# Substitutions in a minibinder against a tail assembly chaperone

The target is a tail assembly chaperone, or possibly one domain of it. Its binding site is a largely helical surface rich in leucine, valine, phenylalanine and methionine, with glutamates and lysines also within a binder's reach.

Target sequence: MVKETIKYIGFDDQEREEDFYFNLNKTELMEAELSVPGGLSTAFEKAIKAKNVAAVVFMFRDLLWRAYGEKTTDGRGFHKDPQLTRAFVETPAYDKLFMQLVTEEEKARVFLENLMPKDLLAEAKKSAPASLQAL

Starting minibinder, 79 residues: MISIRIRIGFDIYMLIIVFLFLRKIIKLLIELIKPEDDDDDGEDEREELKKEIDEQFDKAEDFHEEFKKAMKKAEEKEQ

This is the structural model for those sequences.
């Protein structure tokens, strides 16, 4: 789970500082893998080989939109709702975060790593060849 | 019988690295579409940016090919 504290000026001209939360669990990643013929690897390969810039932008956007949510009031869950996501992406905070992730490589790396189930990421890093780990 | 846990673990790693490539491509794209109010030779700068975008796509493809080889090797060892 990721927490991003973002300072921004709302469309009401008020200075705001809010916490935004992002999470992808194992079930969500499994559903995404199973929803694409040949898995997520195939979808990325097609966009990359075609040098499809529009697909690249939509994939990055889709990651953020899928991960956004809120902790439930009782603390038991992480609530995702299309209306919550829409409300977030319609604020200047979303634009600020998107641009920060695009312009700041280390922030983007930390964000992506903390978004994922850490136990599965750690196992995958142990199995990866050194050439893949250089990135 | 291939462990889905191992496959999803590799997909997570791939997602992180691929999205870092996508990030860099988007950054270069934003630079390409910026207004050219400076005194510089805008056509040469745009051509260099287009070359860098193309190079990032090629690097992402090279990574993905190495990733597929590594995943296939890891799956064979787990059987």
């Amino acid at each position: 789970m990721v927490k991003e504290t973002i300072k921004y000026i709302g469309f009401d001209d008020q200075e705001r500082e809010e916490d935004f939360y992002f999470n992808l669990n194992k079930t969500e990643l499994m559903e995404a893998e199973l929803s694409v013929p040949g898995g997520l690897s195939t979808a990325f390969e097609k966009a990359i080989k075609a040098k499809n810039v529009a697909a690249v932008v939509f994939m990055f956007r889709d990651l953020l939109w899928r991960a956004y949510g809120e902790k439930t009031t009782d603390g038991r869950g992480f609530h995702k709702d299309p209306q919550l996501t829409r409300a977030f992406v319609e604020t200047p905070a979303y634009d600020k975060l998107f641009m920060q992730l695009v312009t700041e490589e280390e922030k983007a790396r930390v964000f992506l790593e903390n978004l994922m189930p850490k136990d599965l990421l750690a196992e995958a890093k142990k199995s990866a060849p050194a050439s893949l780990q250089a990135l | 019988m291939i462990s889905i846990r191992i496959r999803i673990g590799f997909d997570i790693y791939m997602l992180i690295i691929v999205f870092l490539f996508l990030r860099k491509i988007i950054k270069l794209l934003i630079e390409l579409i910026k207004p050219e109010d400076d005194d510089d030779d805008g056509e040469d700068e745009r051509e260099e940016l287009k070359k860098e975008i193309d190079e990032q796509f090629d690097k992402a493809e090279d990574f993905h090919e190495e990733f597929k080889k590594a995943m296939k090797k890891a799956e064979e060892k787990e059987q």

Binder helix 1 lies against hydrophobic target residues such as F44, V56, F60, V102 and L112, while helix 2 meets the target's S41, E45, I48 and K51. All structures and binding effects here are predicted by computation, and none has been measured. Each mutant is built from and compared with the working design, meaning the best design so far.

## F21M and R23L

The F21M and R23L mutant ranks lower than the starting design. Binder R23 rests against target L101, V102 and E105 and hydrogen-bonds to the V102 backbone. A leucine side chain cannot donate that bond and keeps only the packing on V102. This is the likelier cause, since position 21 merely grazes target L135 with either side chain.

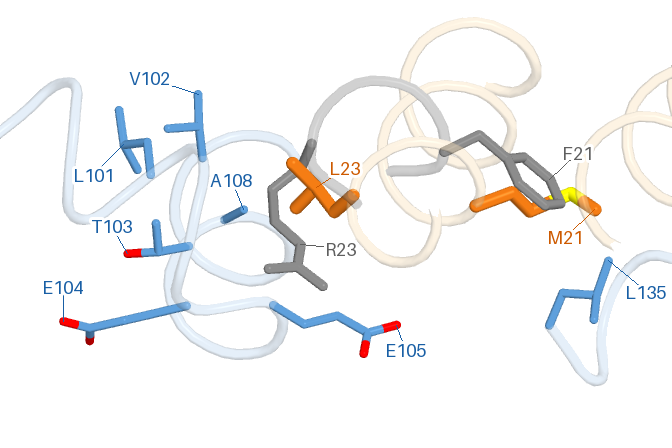
R23L and F21M near target L101, V102, E105 and L135, with old side chains gray, new ones orange and target residues blue. In every panel, a dashed line is a polar contact in that particular model; the text goes by what most predictions agree on, which may be fewer bonds.

## L22V and D58N

Together, L22V and D58N are predicted to be neutral, and neither is kept. The shorter valine still meets target V56 and exchanges M59 for F60. Uncharged asparagine gives up the salt bridge to target K51, which suggests that this bridge is dispensable.

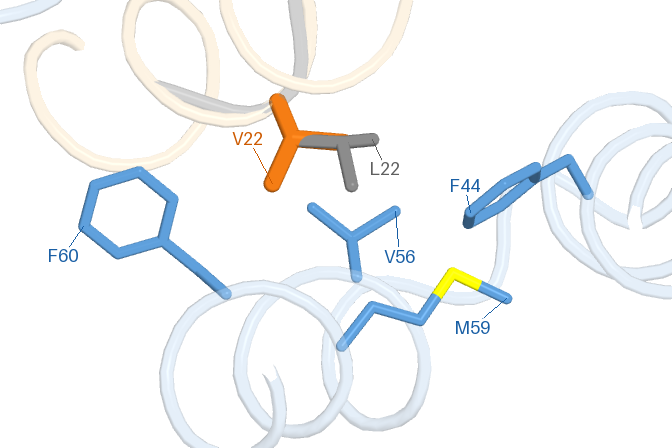
L22V among target F44, V56, M59 and F60.

## F10I and I26M

Predicted affinity is lower with F10I and I26M. Binder F10 leans on target S127, which isoleucine hardly reaches. At position 26, methionine keeps target V57, F60 and V102 and trades V56 for F98. A flexible chain may fit there less well than branched isoleucine, though either substitution could be responsible.

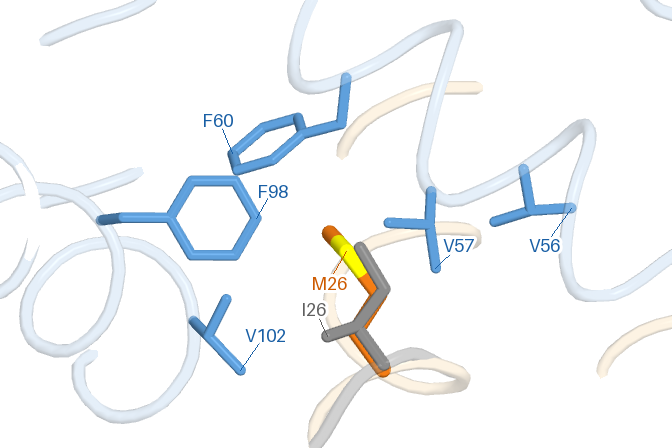
I26M with target V56, V57, F60, F98 and V102.

## I26L and H64K

The predicted effect of I26L with H64K is negative. Leucine touches the same target residues as isoleucine. Lysine stays against target S41 and E45 but lacks the histidine's hydrogen bonds to the side chain and backbone of S41, a plausible source of the decline.

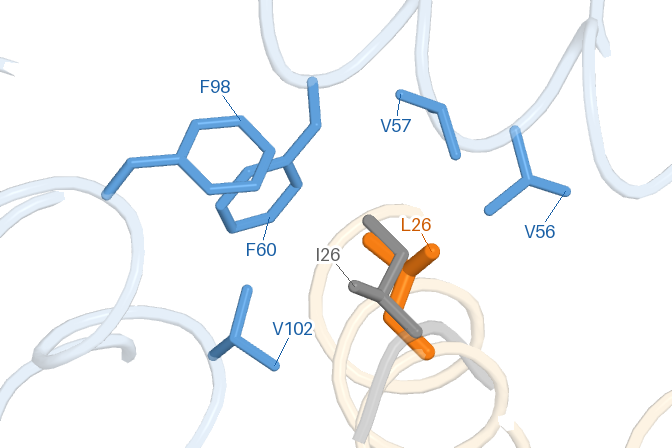
I26L beside target V56, V57, F60, F98 and V102.

## I16V and E66G

Combining I16V with E66G is predicted to be harmful. Binder I16 sits against target L112, E113, M116 and L121, and valine, one carbon smaller, only brushes them. Binder E66 has little contact to lose, but glycine may destabilize helix 2.

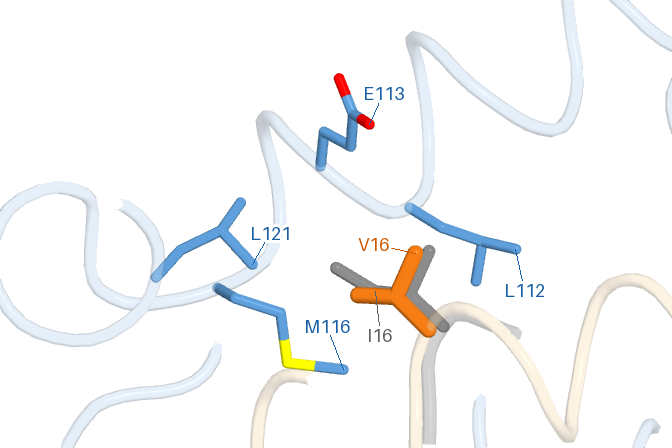
I16V facing target L112, E113, M116 and L121.

## F19Y and R23H

With F19Y and R23H, the design ranks lower. Binder F19 contacts target F44, M59, F60, L63 and L112. Tyrosine retains only F60 and L112, perhaps because its hydroxyl is poorly suited to such nonpolar surroundings. Histidine preserves the hydrogen bond to the target's V102 backbone, but its packing shifts from L101 and V102 to T103.

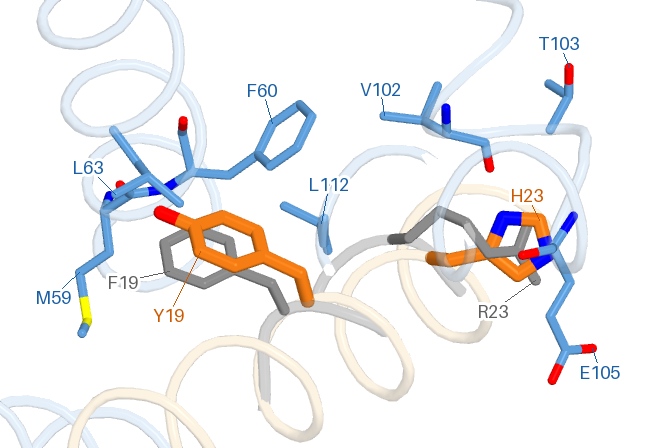
F19Y and R23H with target F60, L63, V102, T103, E105 and L112.

## D11L and A60G

D11L and A60G are predicted to be strongly deleterious as a pair. Leucine removes a like-charge pairing with target E33, while glycine removes the methyl group resting on target I48 and may loosen helix 2. The mutant cannot be placed reliably on the target, so contacts cannot settle the cause.

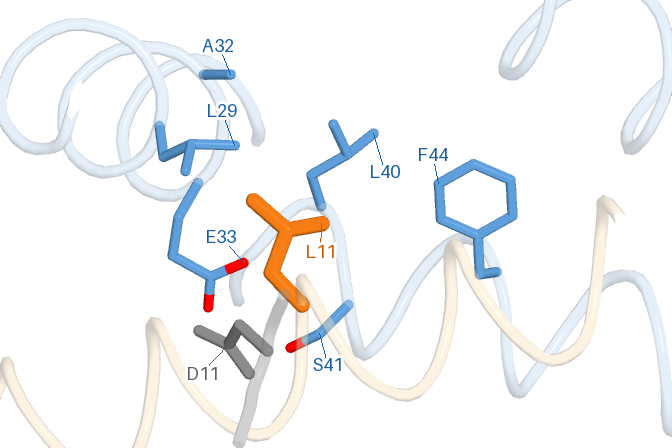
D11L near target L29, E33, L40 and F44.

## I16F and F19Y

The mutant carrying I16F and F19Y ranks far lower, and its binding mode is uncertain. In the working design, still the starting sequence, these positions lie a helical turn apart and both touch target L112. Enlarging both probably overcrowds this part of the interface.

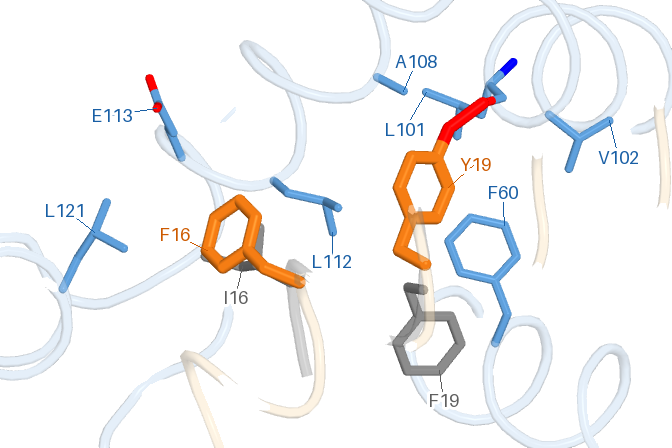
F19Y and I16F among target F60, A108, L112, E113 and L121.

## F19V and L22A

Predicted affinity is higher with F19V and L22A, and this mutant becomes the working design. Valine keeps target F60, L63 and L112 while releasing F44 and M59. Alanine keeps target V56 and meets F60 in place of M59.

Farther along helix 1, binder R5, I8 and D11 gain packing on target E123, K26 and E33, respectively, while binder Y13 loses its hydrogen bonds to the target backbone. Smaller side chains may let the helix settle more comfortably, although the share due to each substitution is unknown.

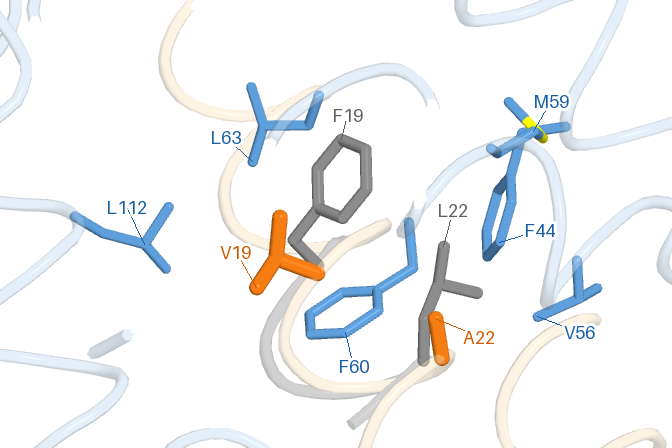
F19V and L22A against target F44, V56, M59, F60, L63 and L112.

## I2R and I26L

I2R with I26L ranks lower than the new working design. Binder position 2 lies in a loop and has no lasting target contact in either form. Leucine at 26 keeps target V57, F60, F98 and V102, so the local contacts do not explain the result. Elsewhere, binder R7 loses its salt bridge to target E33.

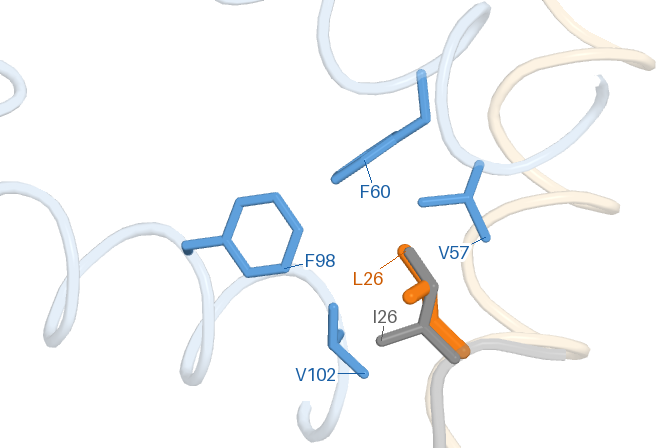
I26L surrounded by target V57, F60, F98 and V102.

## I26L and H64K alongside V19 and A22

In this background, I26L and H64K have a strongly negative predicted effect. Leucine again keeps its neighbors. Lysine hydrogen-bonds to target S41 but loses the bond to its backbone, along with the histidine ring's packing on target F44 and I48. The drop exceeds that of I26L with I2R, which suggests that binder H64 matters.

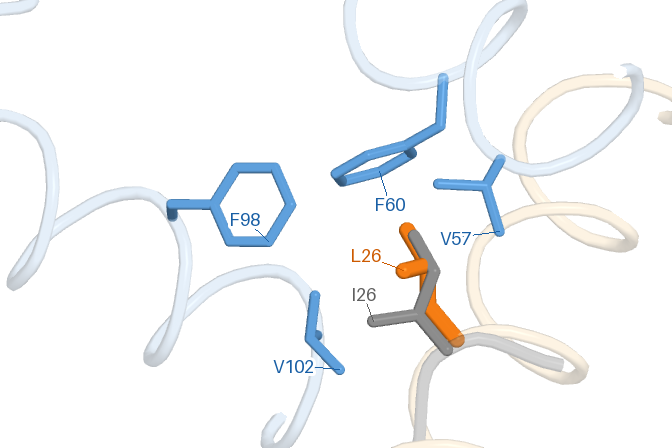
I26L next to target V57, F60, F98 and V102.

## I25F and D58P

Predicted affinity is much lower after I25F and D58P, and no dependable model of the complex emerges. In the working design, I25 touches target V53 and D58 pairs with target K51. Losing that salt bridge is tolerated in the D58N mutant, so distortion of helix 2 by proline is a better guess, though the bulkier phenylalanine may contribute.

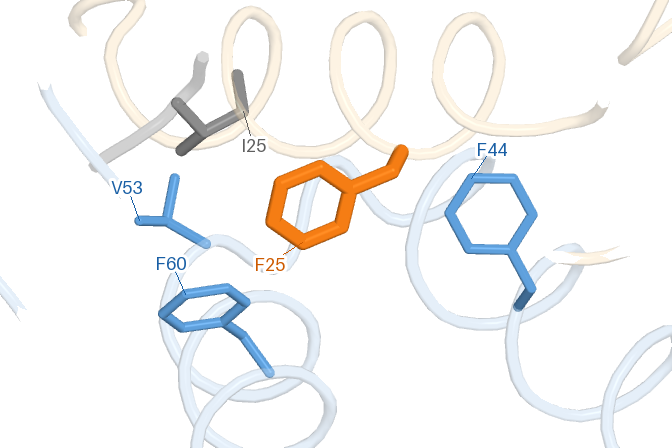
I25F overlaid on the working design's pose, with target F44, V53 and F60.

## A22Y and A70L

The pairing of A22Y and A70L is predicted to be very harmful. Binder A22 fits against target V56 and F60, and binder A70 against target P129. The new contacts cannot be assigned with confidence. Leucine, valine and alanine are all accommodated at 22, but a rigid tyrosine ring may be too large, and leucine may also crowd position 70.

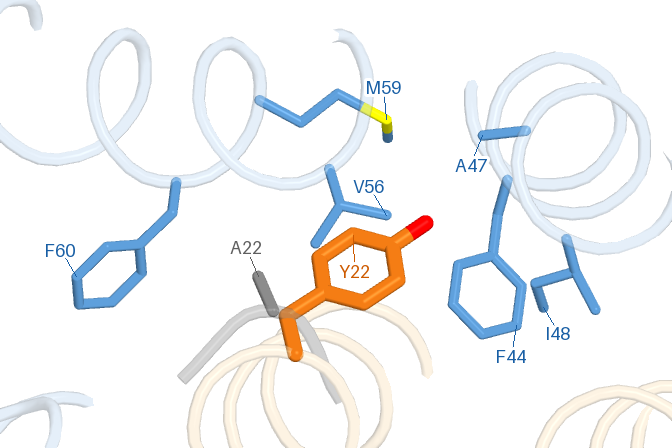
A22Y among target F44, I48, V56, M59 and F60.

## Y13N and L20N

Y13N plus L20N ranks far lower, with no trustworthy bound arrangement. Binder Y13 normally covers target A124, A128, L132 and Q133, and binder L20 lies against target R109 and L112. Asparagine is small, polar and a poor helix former, so the pair probably sacrifices both hydrophobic contact and helix stability.

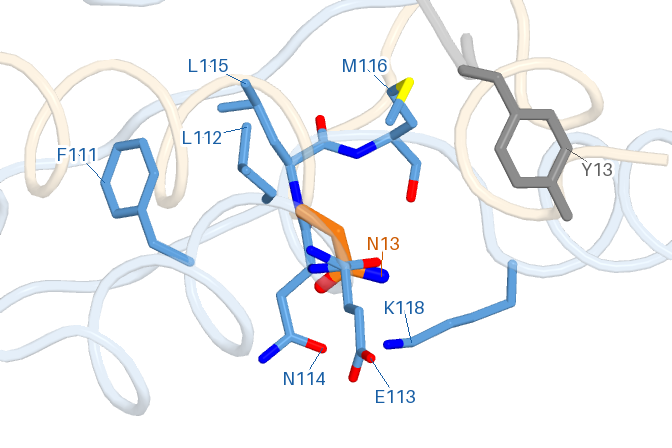
Y13N superimposed on the working design's pose, with target L112, E113, M116 and K118.

## D58Y and F63W

Predicted affinity is about unchanged by D58Y and F63W, so the working design stays. Tyrosine replaces the salt bridge to target K51 with a hydrogen bond and packing. Tryptophan keeps target L132 and L135 and adds F44, but binder I17 loses its own contact with F44, so gains and losses may cancel.

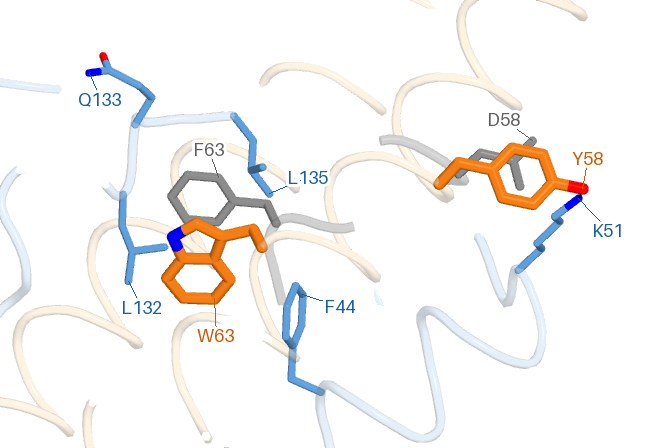
F63W and D58Y with target F44, K51, L132 and L135.

## F21L and E61H

F21L and E61H together are predicted to be deleterious. In the working design, F21 reaches target F44, I48 and V56, and leucine loses I48. Histidine at 61 still touches target K49 but lacks the negative charge that complements a lysine. Either loss could matter.

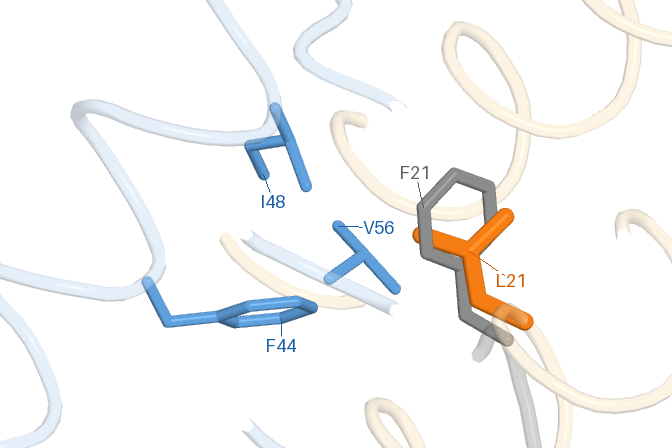
F21L beside target F44, I48 and V56.

## L20Y and K59I

The predicted effect of L20Y with K59I is positive, and both enter the working design. Position 20 leaves target R109 and L112 for L135, a reasonable partner for an aromatic ring. Binder L15 gains target L40 and binder R23 gains target A108, while binder F21 loses target F44 and I48, suggesting that helix 1 shifts. Position 59 makes no persistent target contact before or after, so any contribution from it is probably indirect.

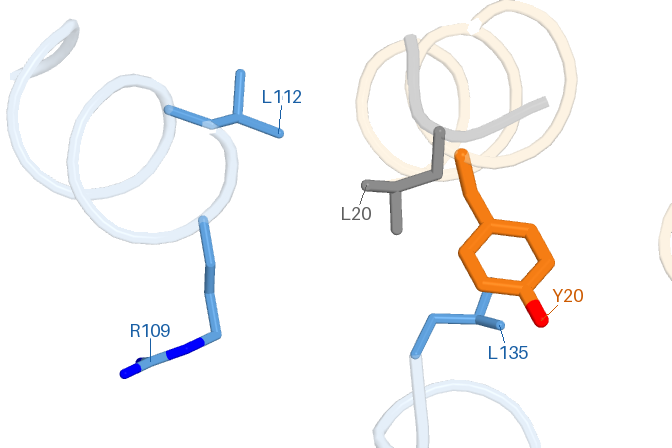
L20Y with target R109, L112 and L135.

## I30E and F63W

I30E and F63W are predicted to be harmless but bring no clear gain, and they are not carried forward. Glutamate keeps the contact with target M99, presumably through its methylene groups. Tryptophan adds target L132 to the existing contact with L135, and again its wider reach comes without a higher rank.

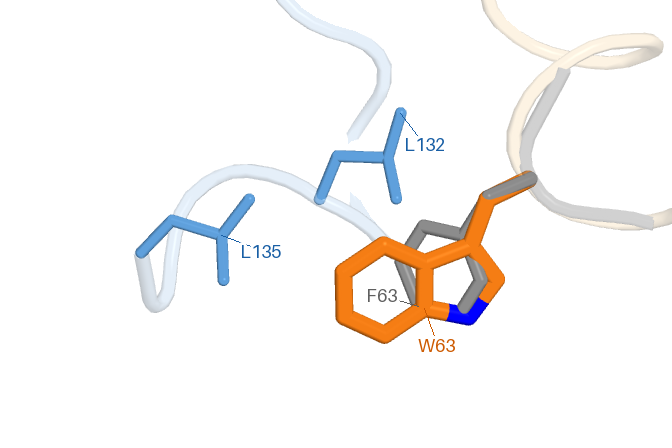
F63W near target L132 and L135.

## The final design

The best design overall carries F19V, L20Y, L22A and K59I. It ranks far higher than the start, and its interface is predicted with confidence.

Final sequence: MISIRIRIGFDIYMLIIVVYFARKIIKLLIELIKPEDDDDDGEDEREELKKEIDEQFDIAEDFHEEFKKAMKKAEEKEQ

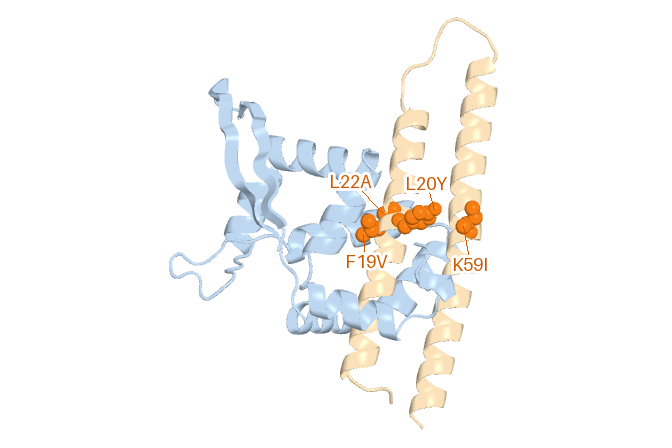
The whole final complex, with the target pale blue, the binder pale orange and the side chains that differ from the start as orange spheres.

## What this target wants from a binder

The predictions favor a hydrophobic helix 1 with carefully sized side chains. Because substitutions come in pairs, preferences at single positions are inferences. Small residues, V19 and A22, suit the surface around target F60, whereas every mutant with tyrosine at either position ranks lower. On either side, isoleucine is favored at binder 16, against target L112, and at binder 26, among target V57, F60, F98 and V102. Binder Y13 and Y20 offer broad rings to the target's C-terminal region, including L132 and L135.

The favored polar contacts come from binder R23, which hydrogen-bonds to the backbone of target L101 and V102, and binder H64, which bonds to target S41 while packing on F44 and I48. Binder R5, R7 and K68 form salt bridges with target E123, E33 and E45, though they are not tested by substitution. There appears to be more freedom at binder 30 for glutamate, at 58 for asparagine or tyrosine, and at 63 for tryptophan.

The predictions argue against crowding binder positions 16, 19 and 22 with aromatic rings, replacing the large side chains at 13 and 20 with asparagine, and putting glycine or proline into helix 2.